Shaping an antibody against a phage coil-containing protein

The starting design is an antibody Fv, made of a VH and a VL domain, modelled against a largely helical surface of a coil-containing protein from an unclassified Caudoviricetes phage. All structures and outcomes here are computed predictions, plausible but untested by experiment.

Target sequence: MGNLPRYHHKADREFIKTSVSKLPVHWRKQVIDAYSDKYKETLYSEPNENMRENRARHFANAWLRGYVKKYQERYLQKPANNG

Starting design: VH: EVQLQQSGPVLVKPGASVKISCKASGYLFSLYEMHWVRQSNGKSLEWIGRIDPIDGETSYKHNFKDKASLTVDKSSSTAYMELHSLTSEDSAVYYCARSPLDYWGQGTTLTVSS VL: QAVVTQESALTTSPGETVTLTCRSSTGAVASGYYANWVQEKPDHLFTGLIAGMRARLPGVPARFSGSLIGDKAALTITGAQTEDEAIYFCALANLDTAVFGGGTKLTVL

The two are predicted to dock like this:
Amino acid sequence: MGNLPRYHHKADREFIKTSVSKLPVHWRKQVIDAYSDKYKETLYSEPNENMRENRARHFANAWLRGYVKKYQERYLQKPANNG
Amino acid sequence: EVQLQQSGPVLVKPGASVKISCKASGYLFSLYEMHWVRQSNGKSLEWIGRIDPIDGETSYKHNFKDKASLTVDKSSSTAYMELHSLTSEDSAVYYCARSPLDYWGQGTTLTVSS
Amino acid sequence: QAVVTQESALTTSPGETVTLTCRSSTGAVASGYYANWVQEKPDHLFTGLIAGMRARLPGVPARFSGSLIGDKAALTITGAQTEDEAIYFCALANLDTAVFGGGTKLTVL
């Protein structure tokens, strides 16, 4: 249960698990907690009750997708080319 | 425990530049944006800008675009703000604050005096 | 350029409920903007209370709540305590920028 955010949509569980699995193991709990915080903040900031869940899903998923992409670009070493 | 430890107070002459540091501990540095804010005369807060530590992307309030330069050092979990072409109007206490403004550094007093 | 307006000062008593407000010159909090509330206690001690309009941050006492009242963000302290005497700043933020209000000095007598 600690590998899913407290705040999230059920339909996004596979996306969240797959995305988080691309990150270093020791980062994953904090990333999951941050996802939850972003979902919650968006959910509580949206005044239109009918749009809250859609806005929260969009924001949190876009954030996580972007975070993982930036991690892969900035932290993963390319194979050494020291011929 | 989340902590943001800022560098000590600075006294400089007009025209100088200064670099203020903000060392983060107790959390994954790459995960949260860092905001910079100043407080003049112990009253109003002015947002200066923010930096995303994972890629160094910045955003500035328009009147600070030429005044401030934000950077990070991921290996030391430290955010930096360099302030340029200082005048007495820049005398203030400068803070770093983690998104969403939940944890704040202790402040760095900058005094620009002739 | 938005101006964020807060009451300059409010006085309450221990046990009373007090509401601080925060409004933007550009009208209602629009999609993509949210209010953050920050407490400043003596000697420049800043602590976040509320993010995303209504989300109480970890460790913040339950007497603090955030809401939207009409086109204003609001911070309500239900059952104020003497240690709540402080300056309260509202920041209206989106992903890229933030604008602070002038702060409300809360006195608890």

Numbering runs sequentially along each chain. Binder residues are marked VH or VL, and unmarked residues belong to the target. VH Leu28 rests on Trp27, VH Leu31 nestles among Gln30, Val31, Ala34, Trp63 and Tyr67, and VH Asp52 and VH Asp55 form salt bridges with Lys70. The second VL loop lies along the stretch from Lys40 to Ser45. Each variant is built from and compared with the parent sequence, meaning the best design so far.

Q: Is it harmful or helpful to put phenylalanine in place of VH Leu28, lysine in place of VH Tyr32 and phenylalanine in place of VL Gly52?

A: Very harmful, apparently, and the model finds no reliable placement for the binder. In the parent, VH Leu28 touches Trp27, VH Tyr32 grazes Ala34 and Asp37, and VL Gly52 makes a backbone hydrogen bond with Ser45. Such a close backbone approach may leave no room for a ring, though any of the three could be responsible. The parent stays.

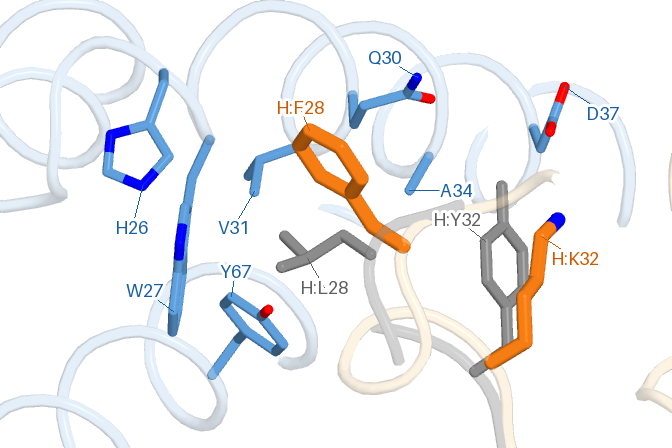
Phenylalanine in place of VH Leu28 and lysine in place of VH Tyr32 near Trp27, Gln30 and Asp37, with old side chains gray, new ones orange and target residues blue. In every panel, a dashed line is a polar contact in that particular model; the discussion ignores those that don't recur across predictions.

Q: Will threonine in place of VH Ser30 and leucine in place of VL Met53 let the binder engage the target more strongly?

A: Yes, more strongly, by prediction. Threonine keeps the hydrogen bond to Tyr67, and leucine keeps the contact with Ser45. Elsewhere, VH Asp55 gains contact with Arg74, and VL Ala55 with Glu41. Less flexible side chains may steady the same interactions. Both replacements enter the parent sequence.

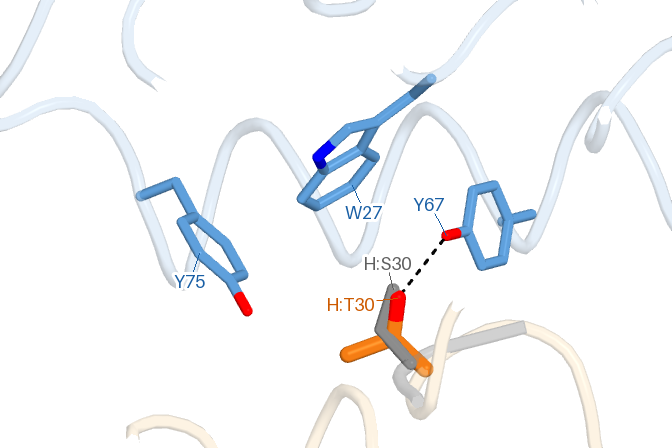
Threonine in place of VH Ser30, with Trp27, Tyr67 and Tyr75.

Q: Would leucine in place of VH Ile54 and tyrosine in place of VH Asp55 hurt how this binder sticks?

A: Yes, they are predicted to hurt. Leucine touches the same residues as isoleucine: Tyr67, Lys70, Tyr71 and Tyr75. Tyrosine adds a hydrogen bond to Glu73 but gives up the salt bridge with Lys70. Removing an acid beside Lys70 and Arg74 may be the cost. Neither is kept.

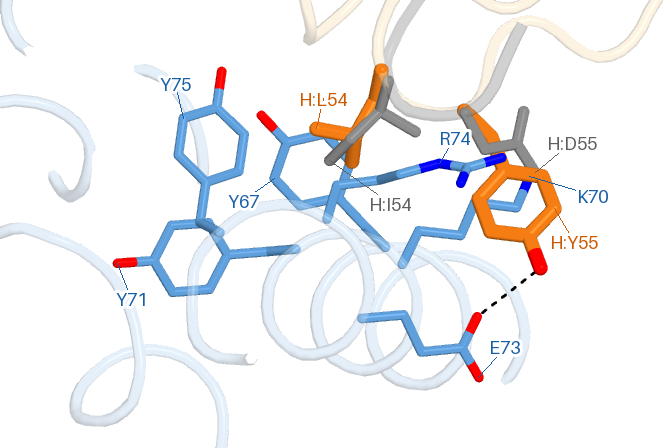
Leucine in place of VH Ile54 and tyrosine in place of VH Asp55, with Tyr67, Lys70, Glu73 and Arg74.

Q: Are arginine in place of VH Tyr27, valine in place of VH Leu31 and asparagine in place of VH Asp55 harmful or helpful?

A: Decidedly harmful, the model suggests. Arginine leans on Gln30, which tyrosine only brushed, but the shorter valine reaches just Tyr67, losing Gln30, Val31, Ala34 and Trp63. Neutral asparagine cannot form the Lys70 salt bridge. Lost packing and lost charge may both count, and the parent stands.

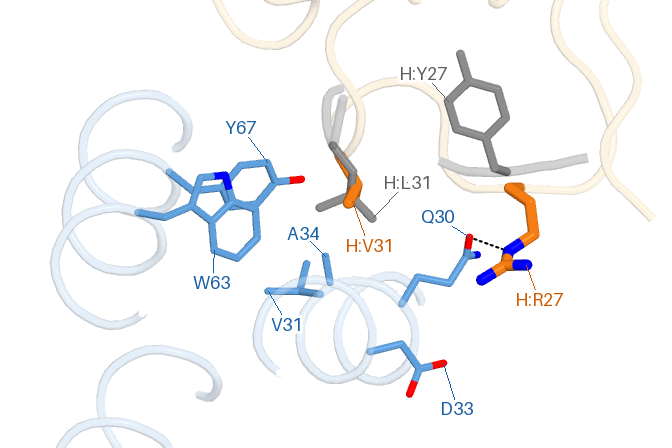
Valine in place of VH Leu31 and arginine in place of VH Tyr27, with Gln30, Ala34, Trp63 and Tyr67.

Q: Will isoleucine in place of VH Leu31, tyrosine in place of VL Gly52 and tryptophan in place of VL Arg54 strengthen engagement?

A: No, predicted binding is far weaker. Isoleucine retains leucine's neighbours, so suspicion falls on the VL loop. Tyrosine trades the Ser45 backbone bond for contact with Phe59. Tryptophan rests on Arg55, abandoning arginine's hydrogen bonds to the backbone of Leu43, Tyr44 and Glu46. The rings seem to displace the loop, and the variant is dropped.

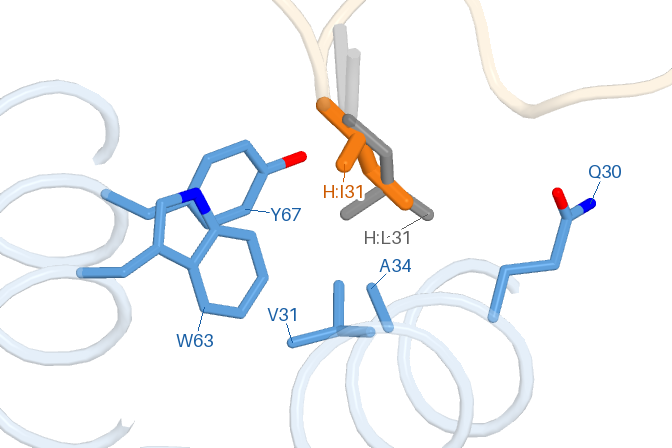
Isoleucine in place of VH Leu31, with Val31, Ala34, Trp63 and Tyr67.

Q: Would arginine in place of VH Leu31, phenylalanine in place of VL Tyr34 and histidine in place of VL Arg54 hurt binding?

A: Yes, severely, according to the model, which cannot settle on a bound arrangement. Arginine brings charge to leucine's mostly nonpolar pocket, phenylalanine lacks the hydroxyl that bonds to Thr42, and histidine is probably too short to copy the bonds of VL Arg54. These effects cannot be separated, and none of the three is retained.

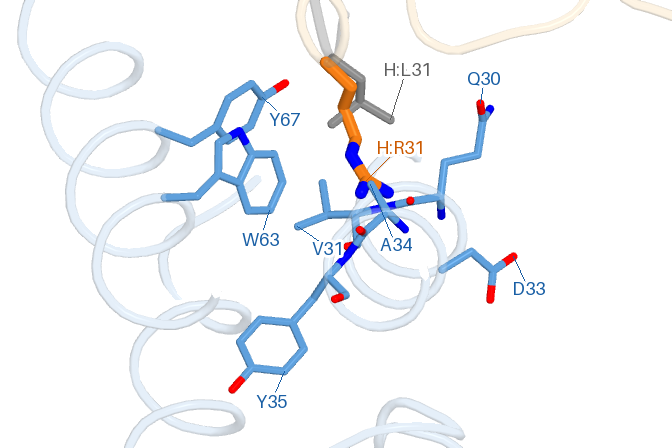
Arginine in place of VH Leu31, laid onto the parent's pose, with Val31, Ala34, Trp63 and Tyr67.

Q: Are valine in place of VH Ile54 and serine in place of VH Pro100 harmful or helpful?

A: Neither, apparently. Valine still touches Tyr67 and Lys70 but loses Tyr71 and Tyr75. Serine hydrogen-bonds to Glu41, which proline only skimmed, and VH Tyr32 gains a bond to Asp37. The gains may offset the lost packing. The parent is unchanged.

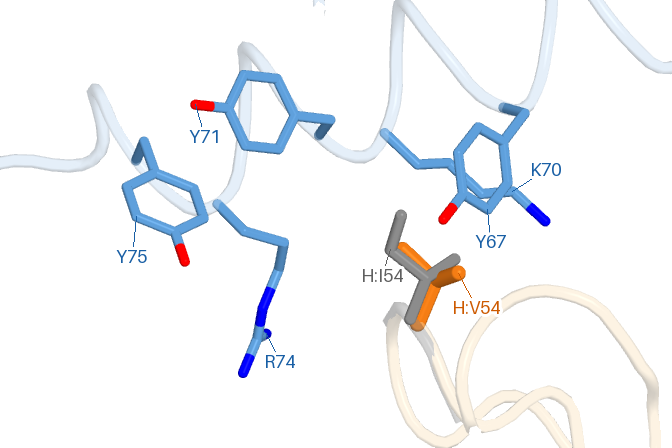
Valine in place of VH Ile54, with Tyr67, Lys70, Tyr71 and Tyr75.

Q: Will valine in place of VL Ala30 and leucine in place of VL Ala55 give a stronger hold?

A: Yes, a stronger hold is expected. Valine just reaches Pro47, where alanine had no lasting contact. Leucine spans Lys40, Glu41 and Tyr44, whereas the parent's alanine rests only on Glu41. It probably fills space against the aromatic ring and the carbon stems of the charged residues. Elsewhere, VH Tyr32 bonds to Asp37 and VH Glu57 pairs with Lys70. Both replacements carry forward.

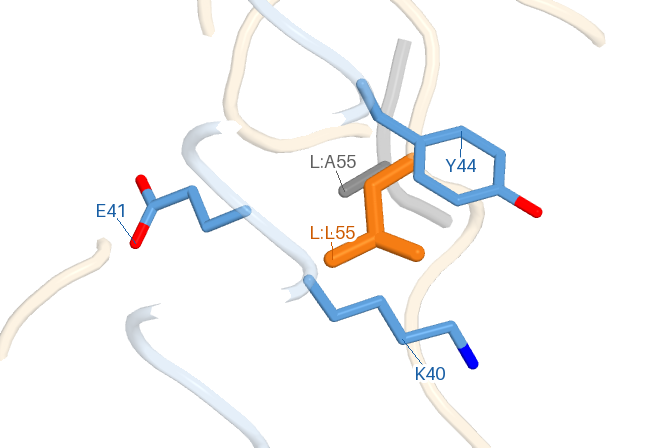
Leucine in place of VL Ala55, with Lys40, Glu41 and Tyr44.

Q: Would asparagine in place of VH Glu33, isoleucine in place of VH Asp52 and arginine in place of VL Ala93 hurt binding?

A: No, they should help, actually. Arginine forms a salt bridge with Glu41, which alanine did not reach, and VL Gly52 gains a backbone hydrogen bond to that same residue. This plausibly outweighs the Lys70 salt bridge lost at VH 52, especially as VH Asp55 still supplies one. Neither residue at VH 33 makes steady contact. All three join the parent sequence.

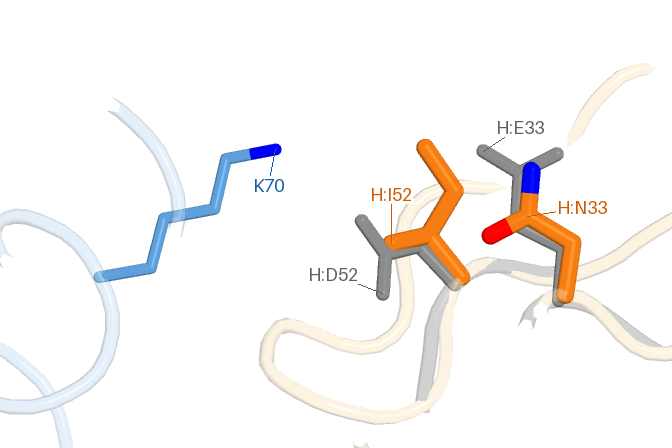
Isoleucine in place of VH Asp52 and asparagine in place of VH Glu33, with Lys70.

Q: Is it harmful or helpful to put aspartate in place of VH Glu57, phenylalanine in place of VL Tyr34 and valine in place of VL Ala35?

A: Neither, it appears. Phenylalanine loses the Thr42 hydrogen bond but stays against Glu41 and Thr42 and adds Ser45 and Phe59, perhaps an even exchange. Aspartate gives up only a faint touch on Lys70, and VL 35 has no steady contact either way. The parent remains.

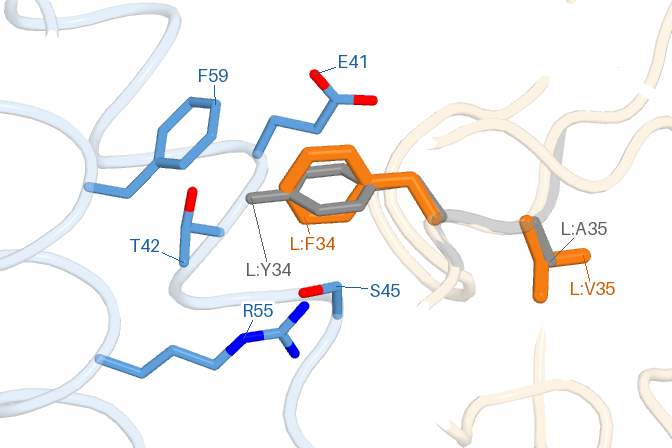
Phenylalanine in place of VL Tyr34 and valine in place of VL Ala35, with Glu41, Thr42, Ser45 and Phe59.

Q: Will leucine in place of VH Ile52 and arginine in place of VH Ile54 let the binder engage more strongly?

A: No, less strongly, the model predicts. Leucine loses a marginal contact with Lys70. Arginine lets go of Tyr71 and Tyr75, and VH Asp55 loses its salt bridge. Since valine shed the same tyrosines without a net penalty, the positive charge beside Lys70 is a likelier cause. Both are discarded.

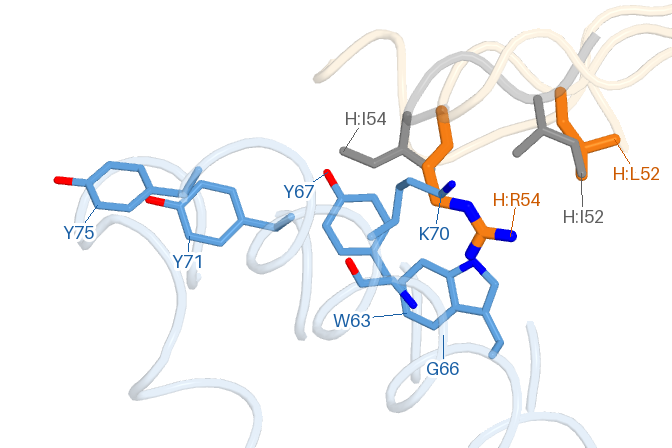
Arginine in place of VH Ile54 and leucine in place of VH Ile52, with Tyr67, Lys70, Tyr71 and Tyr75.

Q: Would glutamate in place of VH Asp55 and arginine in place of VL Tyr34 hurt how the binder sticks?

A: No, there is likely no real effect. Glutamate loses the Lys70 salt bridge but remains a negative charge against that lysine and makes a backbone bond to Arg74. Arginine keeps the Thr42 hydrogen bond and adds a salt bridge with Glu41. The changes may balance, and the parent is retained.

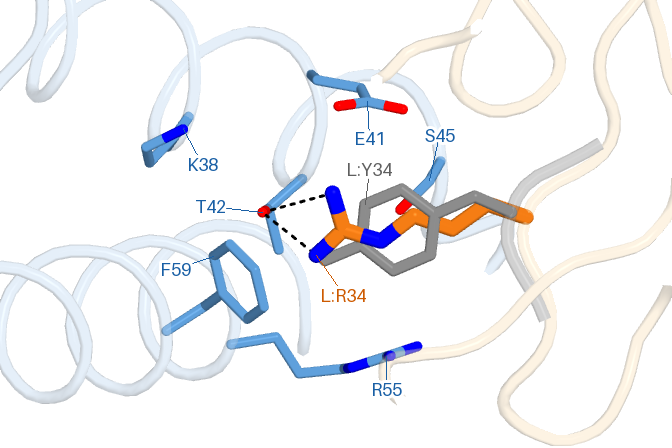
Arginine in place of VL Tyr34, with Glu41, Thr42, Ser45 and Phe59.

Q: Are valine in place of VL Gly52 and valine in place of VL Leu55 harmful or helpful?

A: Very harmful, apparently. At VL 52, valine touches Glu41 but forfeits the backbone bonds to Glu41 and Ser45. At VL 55, it falls short of Lys40. Even VH hydrogen bonds to Asp37 and Lys38 vanish, suggesting that the whole binder shifts. Neither replacement stays.

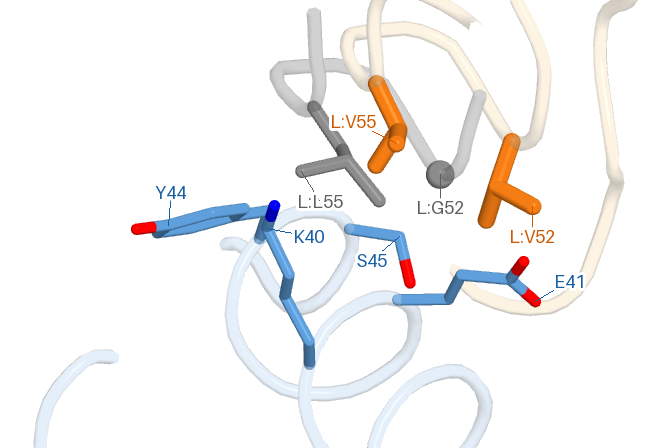
Valine in place of both VL Leu55 and VL Gly52, with Lys40, Glu41, Tyr44 and Ser45.

Q: Will glycine in place of VH Tyr27, serine in place of VH Leu28 and glycine in place of VL Leu55 tighten engagement?

A: No, the prediction is far poorer, with no dependable bound structure. The replacements strip away the side chains covering Trp27 and Gln30 on one side, and Lys40, Glu41 and Tyr44 on the other. Two new glycines may also loosen the loops. The parent holds.

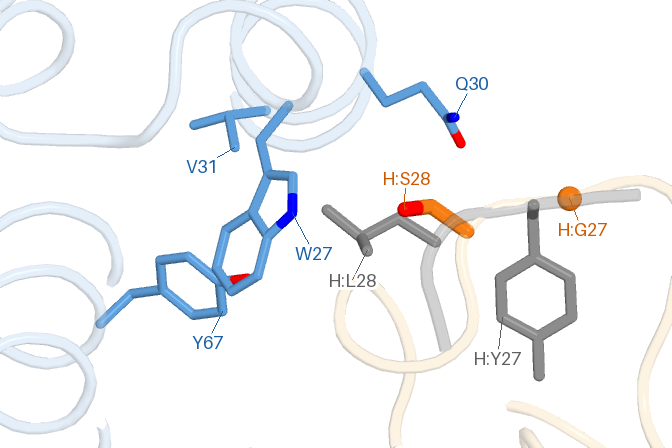
Serine in place of VH Leu28 and glycine in place of VH Tyr27, laid onto the parent's pose, with Trp27 and Gln30.

Q: Would phenylalanine in place of VL Tyr34 and asparagine in place of VL Gly52 hurt binding?

A: Yes, they are predicted to hurt greatly. Both new residues touch only Ser45. The Thr42 bond and glycine's two backbone bonds disappear, as does the bond from VL Arg54 to Glu46. This phenylalanine was tolerated in an earlier combination, so asparagine is the likelier cause. The variant is set aside.

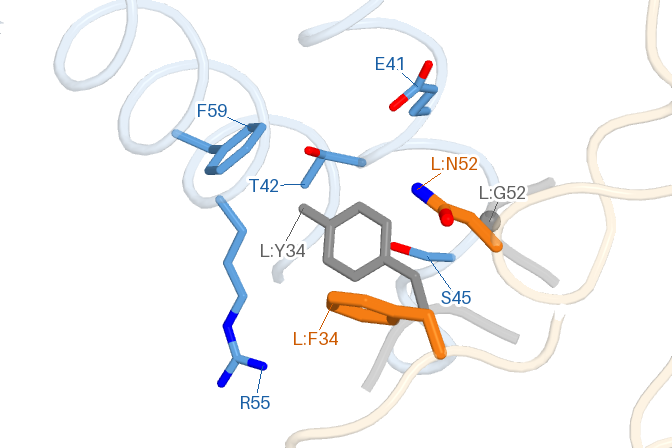
Phenylalanine in place of VL Tyr34 and asparagine in place of VL Gly52, with Glu41, Thr42 and Ser45.

The best design overall carries VH Thr30, Asn33 and Ile52, with VL Val30, Leu53, Leu55 and Arg93. It is predicted to be far better than the start, and its interface is modelled with confidence.

Final design: VH: EVQLQQSGPVLVKPGASVKISCKASGYLFTLYNMHWVRQSNGKSLEWIGRIIPIDGETSYKHNFKDKASLTVDKSSSTAYMELHSLTSEDSAVYYCARSPLDYWGQGTTLTVSS VL: QAVVTQESALTTSPGETVTLTCRSSTGAVVSGYYANWVQEKPDHLFTGLIAGLRLRLPGVPARFSGSLIGDKAALTITGAQTEDEAIYFCALRNLDTAVFGGGTKLTVL

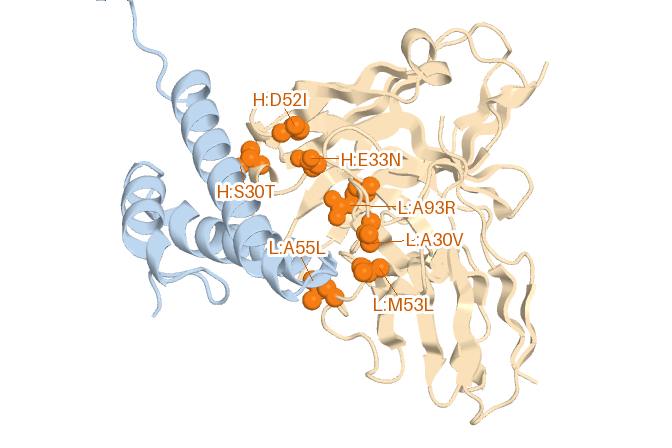
The whole final complex, with the target pale blue, the binder pale orange and side chains that differ from the start as orange spheres.

Because replacements came in groups, the lessons for single positions are inferences. On VH, the predictions favor leucine at 28 against Trp27, leucine at 31 in the pocket by Trp63 and Tyr67, and a small hydroxyl residue at 30 bonding to Tyr67. They also favor a branched nonpolar residue at 54 and an acid at 55 beside Lys70.

On VL, they favor glycine at 52 and arginine at 54 for bonding to the target's backbone, leucine at 55 across Lys40, Glu41 and Tyr44, and arginine at 93 paired with Glu41. VL 34 is more forgiving, accepting tyrosine, phenylalanine or arginine. They argue against positive charge beside Lys70, against shrinking the interface leucines and, most consistently, against any of the side chains tried at VL 52.